The target was a DUF413 domain-containing protein from Vibrio, and the sequence used may represent a single domain of it. The binding site was a mostly helical surface that also took in a short acidic loop, and the binder was a nanobody (VHH) of 124 residues.

Target sequence: MSDIEVRVGQKRFFDNKKFPRGFGKSGDFTLVEADLLTTYGETLNSLQHGELEPENSEEKHFLKVLENPGKAKTKLEKVWLKYHKIAYGRRTFHTLHTMSKQSEDEESDDVVTIDDE

Starting nanobody: EVQLVESGGGVVQPGRSLRLSCAASGFTISDAAMHWVRQAPGKGLEWIGNIARDGNTKYNPSLKSLVTISRDDSTNTLYLQMNSLRAEDTAIYYCAKRRPIEIGRPGGSYYDYWGKGTLVTVSS

Predicted structure:
């Protein structure tokens, strides 16, 4: 814990849209991973969206990792990338659909689609 | 087809207040961090402040007591309230949408969309 320079969020981080039962109950994250997302996710999300400026080397490196995921070094960085891959990774944002404007709500929640009663 | 259209600029006397509006279209304004930036004649861009997606605001410390940023989600409109205007507040005022960092996509400008600006002139 003391090795993480990224600021603890001012509140716990959740994604109720993609993980309505929380990170820990999704089956996608270990308890440690869920704790990292909950503890630091607000800071990471704010940095990614330009709502907060980086104040230390780990926060600056995190921004570089967002642009170049292969540079990920810390567990926190890797967990954030994993979270985004699970939550948003099924959707290809652009490239081949600049002419056709991608808008399908193809996003199938893994929990819902796999949960074949 | 994101568009940002500022309004409310004009000539005002020193000491007065003015509220600028920025009408957003093509996106939901609460889905992005929105910023106000100004450019005085012969000067570079000066950051005024922002409003986060959750509504939390941050301000340039030198302007904090003079400005308030707010947002009306029902009208998709960003506001800048300016009080106690001074001659040095004469500038073109812009609203800007923060480009969120897309994972795996390096580069790009800090703001992906700007308004055209609205001129505020504080006559002494």
């Amino acid at each position: 814990m003391s090795d993480i320079e990224v600021r603890v969020g001012q509140k716990r981080f959740f994604d109720n849209k993609k993980f309505p039962r929380g990170f820990g109950k999704s089956g996608d994250f270990t308890l440690v991973e869920a704790d990292l997302l909950t503890t630091y996710g607000e800071t990471l999300n704010s940095l990614q969206h330009g709502e907060l400026e980086p104040e230390n080397s780990e926060e600056k490196h995190f921004l570089k990792v967002l642009e170049n995921p292969g540079k990920a070094k810390t567990k926190l960085e890797k967990v954030w990338l994993k979270y985004h891959k699970i939550a948003y990774g099924r959707r290809t944002f652009h490239t081949l659909h600049t002419m056709s404007k991608q808008s399908e709500d193809e996003e199938s929640d893994d929990v819902v689609t796999i949960d074949d009663e | 087809e994101v568009q940002l259209v500022e309004s409310g600029g004009g000539v005002v006397q020193p000491g007065r207040s003015l509220r600028l509006s920025c009408a957003a279209s093509g996106f939901t304004i609460s889905d992005a961090a929105m910023h106000w930036v100004r450019q005085a004649p012969g000067k570079g861009l000066e950051w005024i402040g922002n409003i986060a997606r959750d509504g939390n605001t941050k301000y340039n410390p030198s302007l904090k007591s003079l400005v308030t940023i707010s947002r009306d989600d029902s009208t998709n409109t960003l506001y800048l309230q300016m009080n106690s205007l001074r001659a040095e507040d004469t500038a073109i005022y812009y609203c800007a949408k923060r480009r969120p960092i897309e994972i795996g996509r390096p580069g790009g400008s800090y703001y992906d969309y700007w308004g055209k600006g609205t001129l505020v002139t504080v006559s002494s």

The structures and outcomes described here all came from computation, and none was measured in an experiment. Residues are numbered sequentially along each chain, without an antibody numbering scheme.

At the start, the nanobody's CDR1 and CDR2 met the target around E51, in the acidic loop. CDR3 ran from this loop past target H49 and Q48 to a helical patch made of L63, L66, L81 and H84. Each mutant was built from, and compared with, the best design so far, called the parent.

Following Y110F in CDR3, the complex showed impaired predicted binding. The parent's tyrosine made a hydrogen bond to target E53, whereas phenylalanine kept no stable contact, and the nanobody shifted on the target. The two side chains differ only by a hydroxyl, so the likely cost was the loss of that donor to the target's carboxylate.

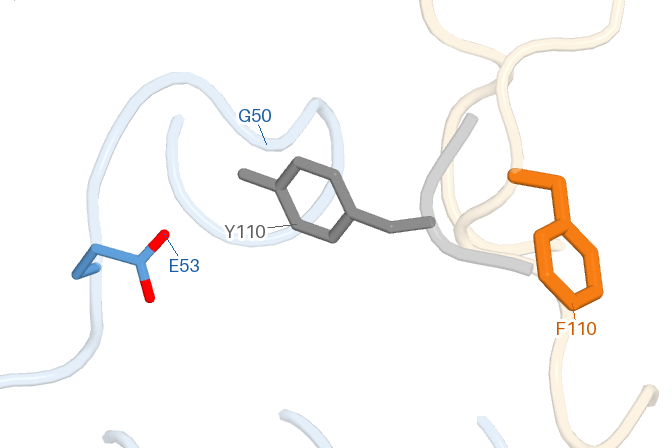
Y110F near target G50 and E53, with the old side chain in gray, the new one in orange and target residues in blue. Dashes in these pictures mark polar contacts in a single prediction; some don't hold up in repeat predictions, and the text doesn't count them.

So here was the deal with the A52Y mutant: it was predicted to bind the target worse. In CDR2, the small alanine rested against target E51. Tyrosine spread over target G50, E51 and L52, but the nanobody moved and its R53 lost a hydrogen bond to target H49. A larger residue can touch more surface and still be a poor trade, here probably because it displaced a neighbor.

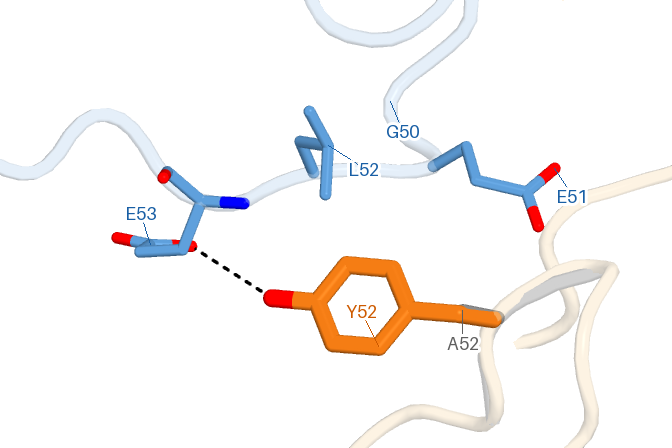
A52Y with target G50, E51, L52 and E53, the parent superimposed on the new pose.

A33Q, the predictions suggested, rendered the nanobody less potent at binding than the parent. This CDR1 alanine also lay against target E51. Glutamine kept that contact and hydrogen-bonded to the backbone of target G50, as binder R98 now did too. Yet the pose changed, and the bond from binder R53 to target H49 was again lost. The added hydrogen bonds apparently did not repay the disturbance.

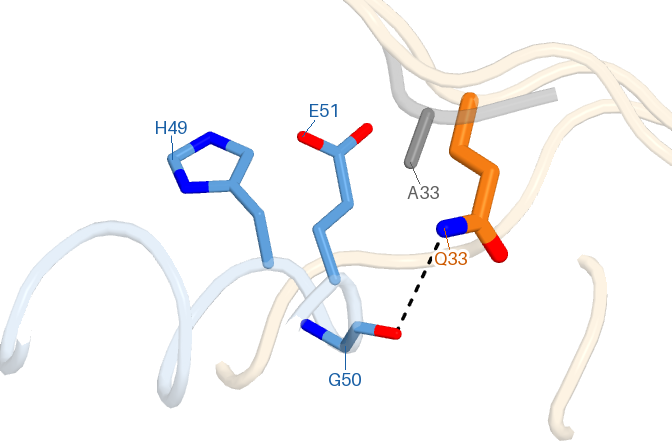
A33Q with target H49, G50 and E51.

Of the two, the parent and the R53Y mutant, the better predicted binder was the parent, by far. R53 in CDR2 hydrogen-bonded to target N45 and H49, lay against H49 and E51, and held E51 through both a backbone hydrogen bond and a salt bridge. With tyrosine, the nanobody could not be placed reliably, so there were no new contacts to interpret. A neutral ring presumably could not replace a flexible, positively charged side chain with several hydrogen-bond donors.

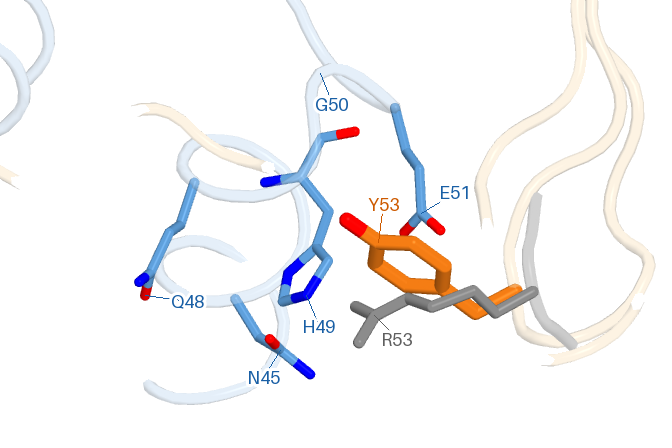
R53Y superimposed on the parent's pose, with target N45, Q48, H49, G50 and E51.

When binding was computed for the N50R mutant, the result was a gain over the parent. The CDR2 asparagine had only grazed target G50 and E51, while arginine formed a hydrogen bond to the backbone of E51. Its greater length probably closed a gap, and a positive charge may also have suited the acidic loop, although it made no salt bridge. N50R was carried forward in the new parent.

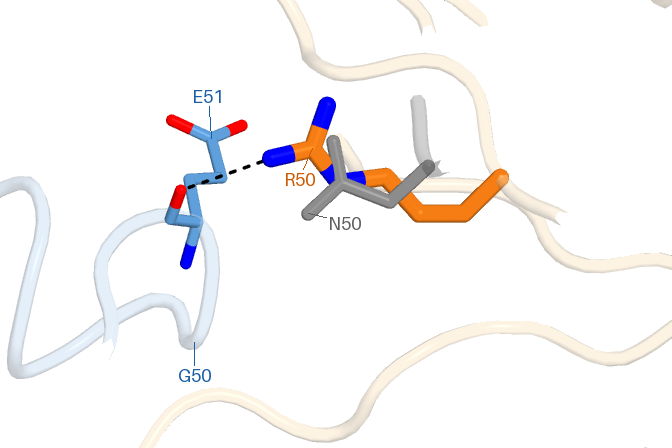
N50R with target G50 and E51.

The short version for A33Y: much worse predicted binding. In the new parent, A33 only brushed target H49 and E51, and putting tyrosine there left no trustworthy arrangement of the complex. Taken with A33Q, this suggested that the position had little room. Light contact need not mean that there is space to fill.

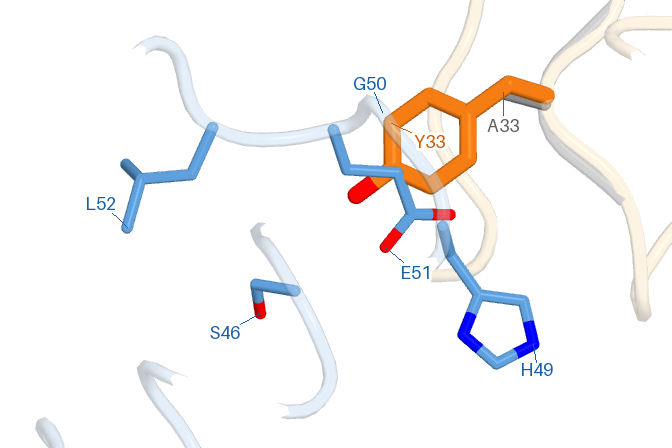
A33Y superimposed on the parent's pose, with target S46, H49, G50, E51 and L52.

Following R53L, modelled binding was severely impaired. The parent's arginine still lay against target H49 and E51, with its backbone hydrogen bond and salt bridge to E51 intact. The leucine mutant had no dependable binding geometry. Leucine can mimic part of arginine's hydrocarbon stem but has no charged tip, which pointed to the salt bridge as an important part of this position's role.

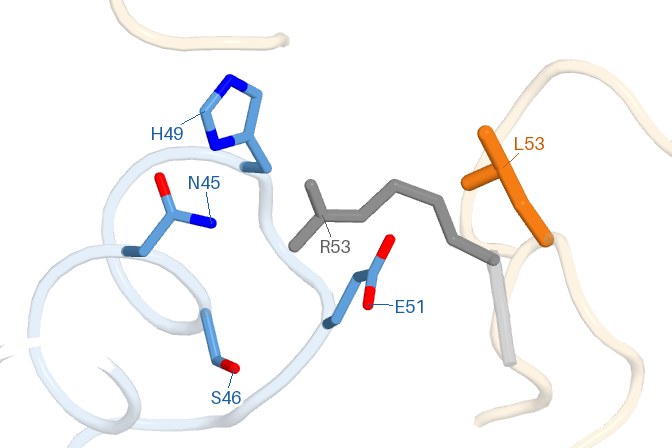
R53L with target N45, S46, H49 and E51.

Here was the deal with R53F: it was expected to bind far worse than the parent. Phenylalanine settled against target S46, E51 and L52, with a main-chain hydrogen bond to E51, but the salt bridge and the contact with target H49 were gone. As the nanobody shifted, its R50 and A52 also lost their hold on target E51. All three neutral replacements had fared badly, so nonpolar contact seemed no substitute for arginine here.

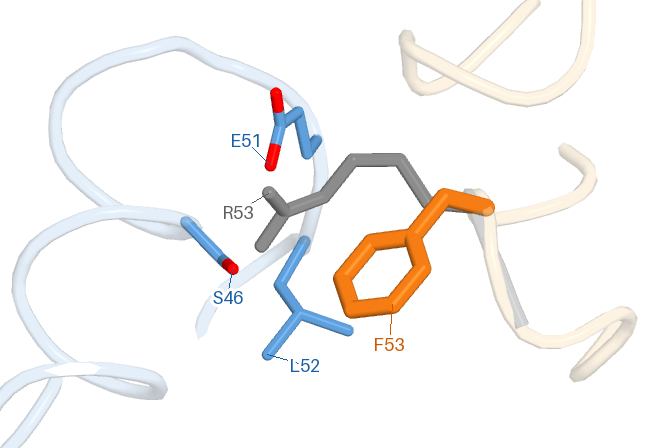
R53F with target S46, E51 and L52, the parent superimposed on the new pose.

R50K was predicted to render the nanobody much less potent at binding than the parent. Lysine kept the positive charge and, like arginine, hydrogen-bonded to the backbone of target E51, so the contacts did not explain the loss. Arginine's broad, flat guanidinium group may have fitted in a way that lysine's amine could not. Even a conservative mutation can be costly.

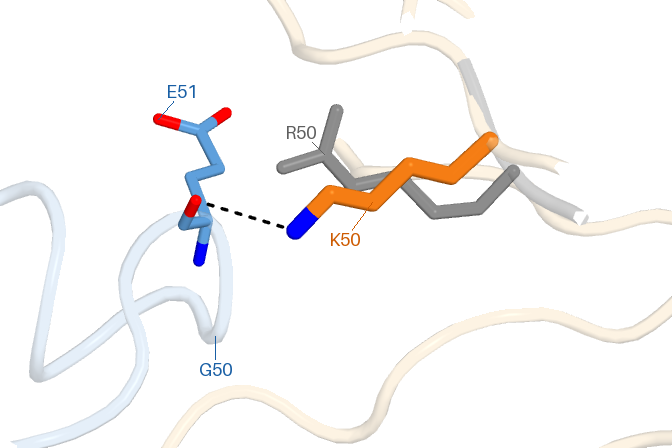
R50K with target G50 and E51.

Between the parent and the I103N mutant, the stronger computed binder was the parent, by a wide margin. I103 in CDR3 nestled against target L66, L81 and H84. Asparagine made only glancing contact with these residues and with target Q48 and P69. A polar amide is costly to strip of water and offers little to leucines, so the mutation probably gave up a hydrophobic anchor.

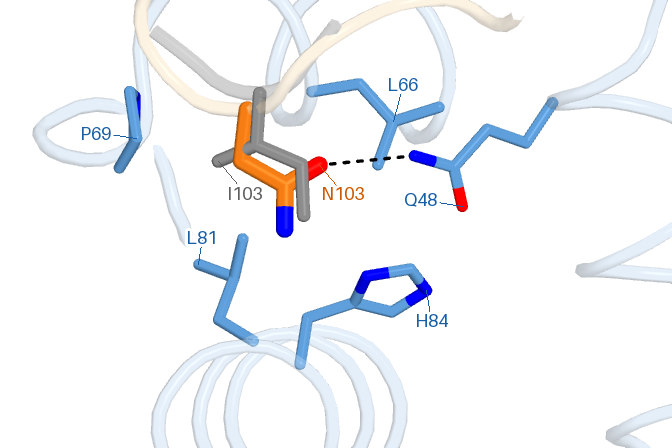
I103N with target Q48, L66, P69, L81 and H84.

For P100D, the examination of predicted binding showed a large loss relative to the parent. The CDR3 proline sat against target H49, and aspartate kept that contact while adding a hydrogen bond to it. Next door, binder I101 exchanged its packing with target L63 for packing with Q48. These changes did not readily account for so large a loss. One possibility was that a negative charge cost more to bury than the hydrogen bond returned.

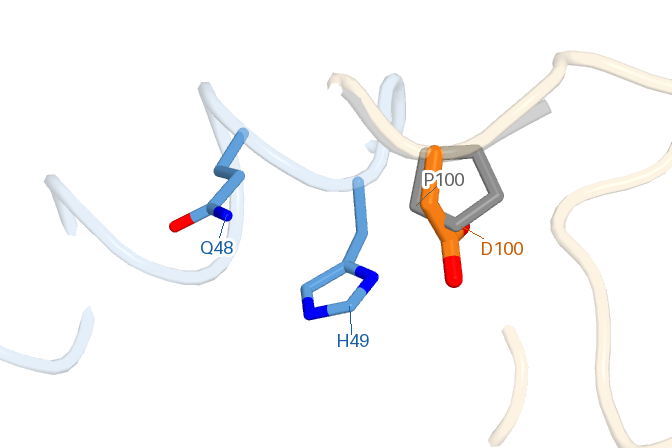
P100D with target Q48 and H49.

In brief for I103W: binding was expected to be far weaker. Tryptophan lay against target P69 and H84, and its backbone hydrogen-bonded to that of target L66. However, isoleucine's packing against L66 and L81 was lost, and the nanobody moved. Hydrophobic character alone therefore seemed insufficient, with the bulky indole probably unable to sit where the compact, branched side chain had.

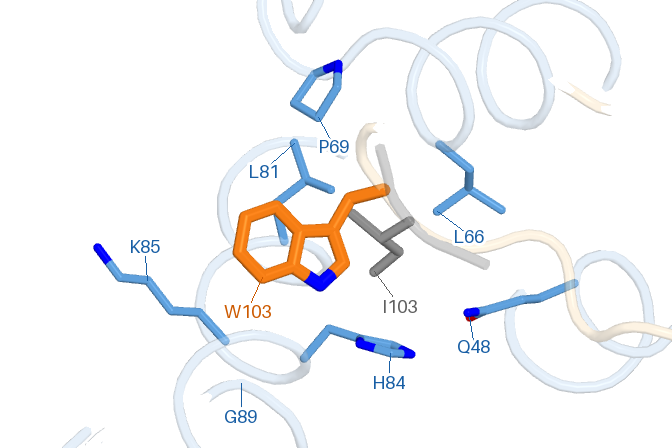
I103W with target Q48, L66, P69, L81, H84, K85 and G89.

Following D54S, the complex showed essentially unchanged binding in the predictions. Although this CDR2 position was adjacent to binder R53, neither aspartate nor serine made lasting contact with the target, which probably explained the indifference. The parent was retained, with D54.

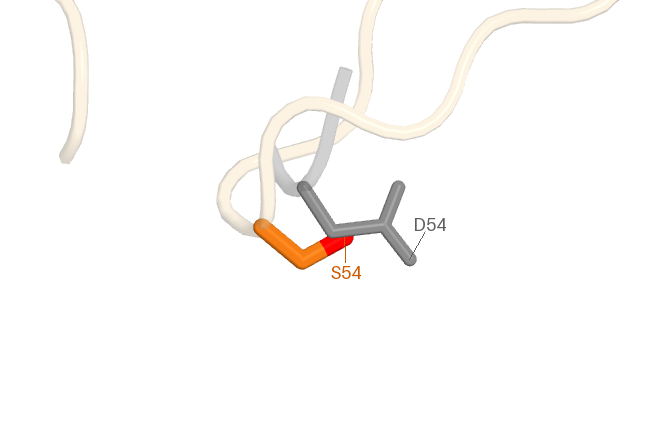
D54S, with no target residue near enough to be drawn.

The deal with the G107H mutant was that it bound worse in the model. The CDR3 glycine scarcely reached target E67, whereas histidine packed against it. The pose also changed, and binder I101 lost contact with target L63. Glycine allows backbone shapes that other residues resist, so a side chain may have disturbed the loop, though the contacts alone did not settle the cause.

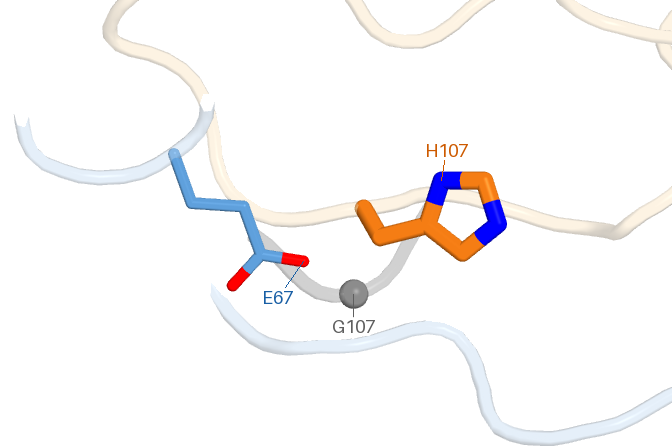
G107H with target E67, the parent superimposed on the new pose.

P100Y, by prediction, rendered the nanobody more potent at binding than the parent. Where proline had touched only target H49, tyrosine lay against both Q48 and H49 and hydrogen-bonded to Q48. Binder R99 also gained a salt bridge to target E67, while binder I101 let go of target L63, a contact that was evidently dispensable here. Compared with aspartate, the neutral aromatic ring probably covered this polar helical surface at a lower desolvation cost. P100Y was kept.

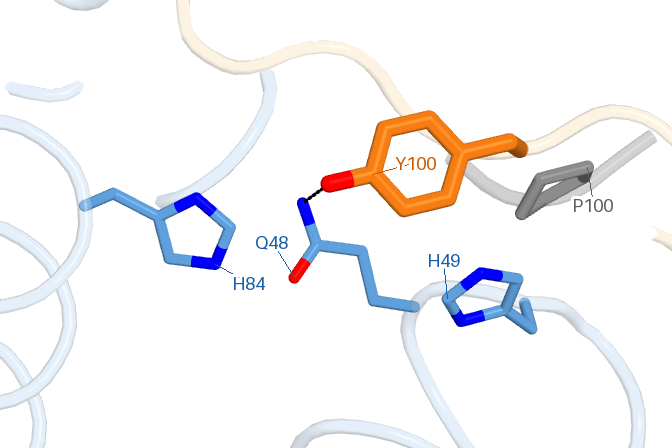
P100Y with target Q48, H49 and H84.

The best design overall was N50R+P100Y. It was predicted to bind far better than the starting nanobody, and its interface was modelled with confidence.

Final nanobody: EVQLVESGGGVVQPGRSLRLSCAASGFTISDAAMHWVRQAPGKGLEWIGRIARDGNTKYNPSLKSLVTISRDDSTNTLYLQMNSLRAEDTAIYYCAKRRYIEIGRPGGSYYDYWGKGTLVTVSS

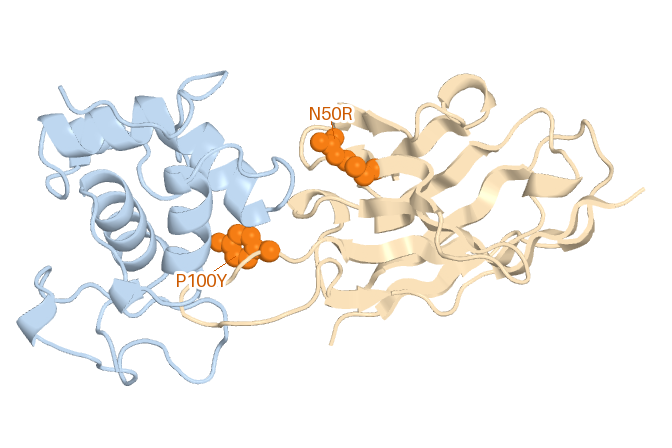
The whole final complex, with the target in pale blue, the nanobody in pale orange and the N50R and P100Y side chains as orange spheres.

At the target's acidic loop, the predictions favored two binder arginines: R50 reaching the backbone of target E51, and R53 pairing with its carboxylate while engaging target H49. They also favored small residues beside E51, at binder positions 33 and 52, and tyrosine over phenylalanine at position 110.

Along the helices, they favored tyrosine at binder position 100, against target Q48 and H49, and a compact hydrophobic residue at 103, with isoleucine meeting target L66, L81 and H84. Main-chain hydrogen bonds joined binder I101 to target Q48 and binder G104 to target L66, while binder R98 and R99 met target G50 and E67, respectively. These four binder positions were never mutated, so their preferences remained unknown.

The predictions argued against neutral replacements for binder R53, lysine at 50, added bulk at 33, 52 or 107, aspartate at 100, and a polar or oversized residue at 103. They favored new contacts that left the nanobody seated as it was, since every mutant that shifted the pose was predicted to bind worse.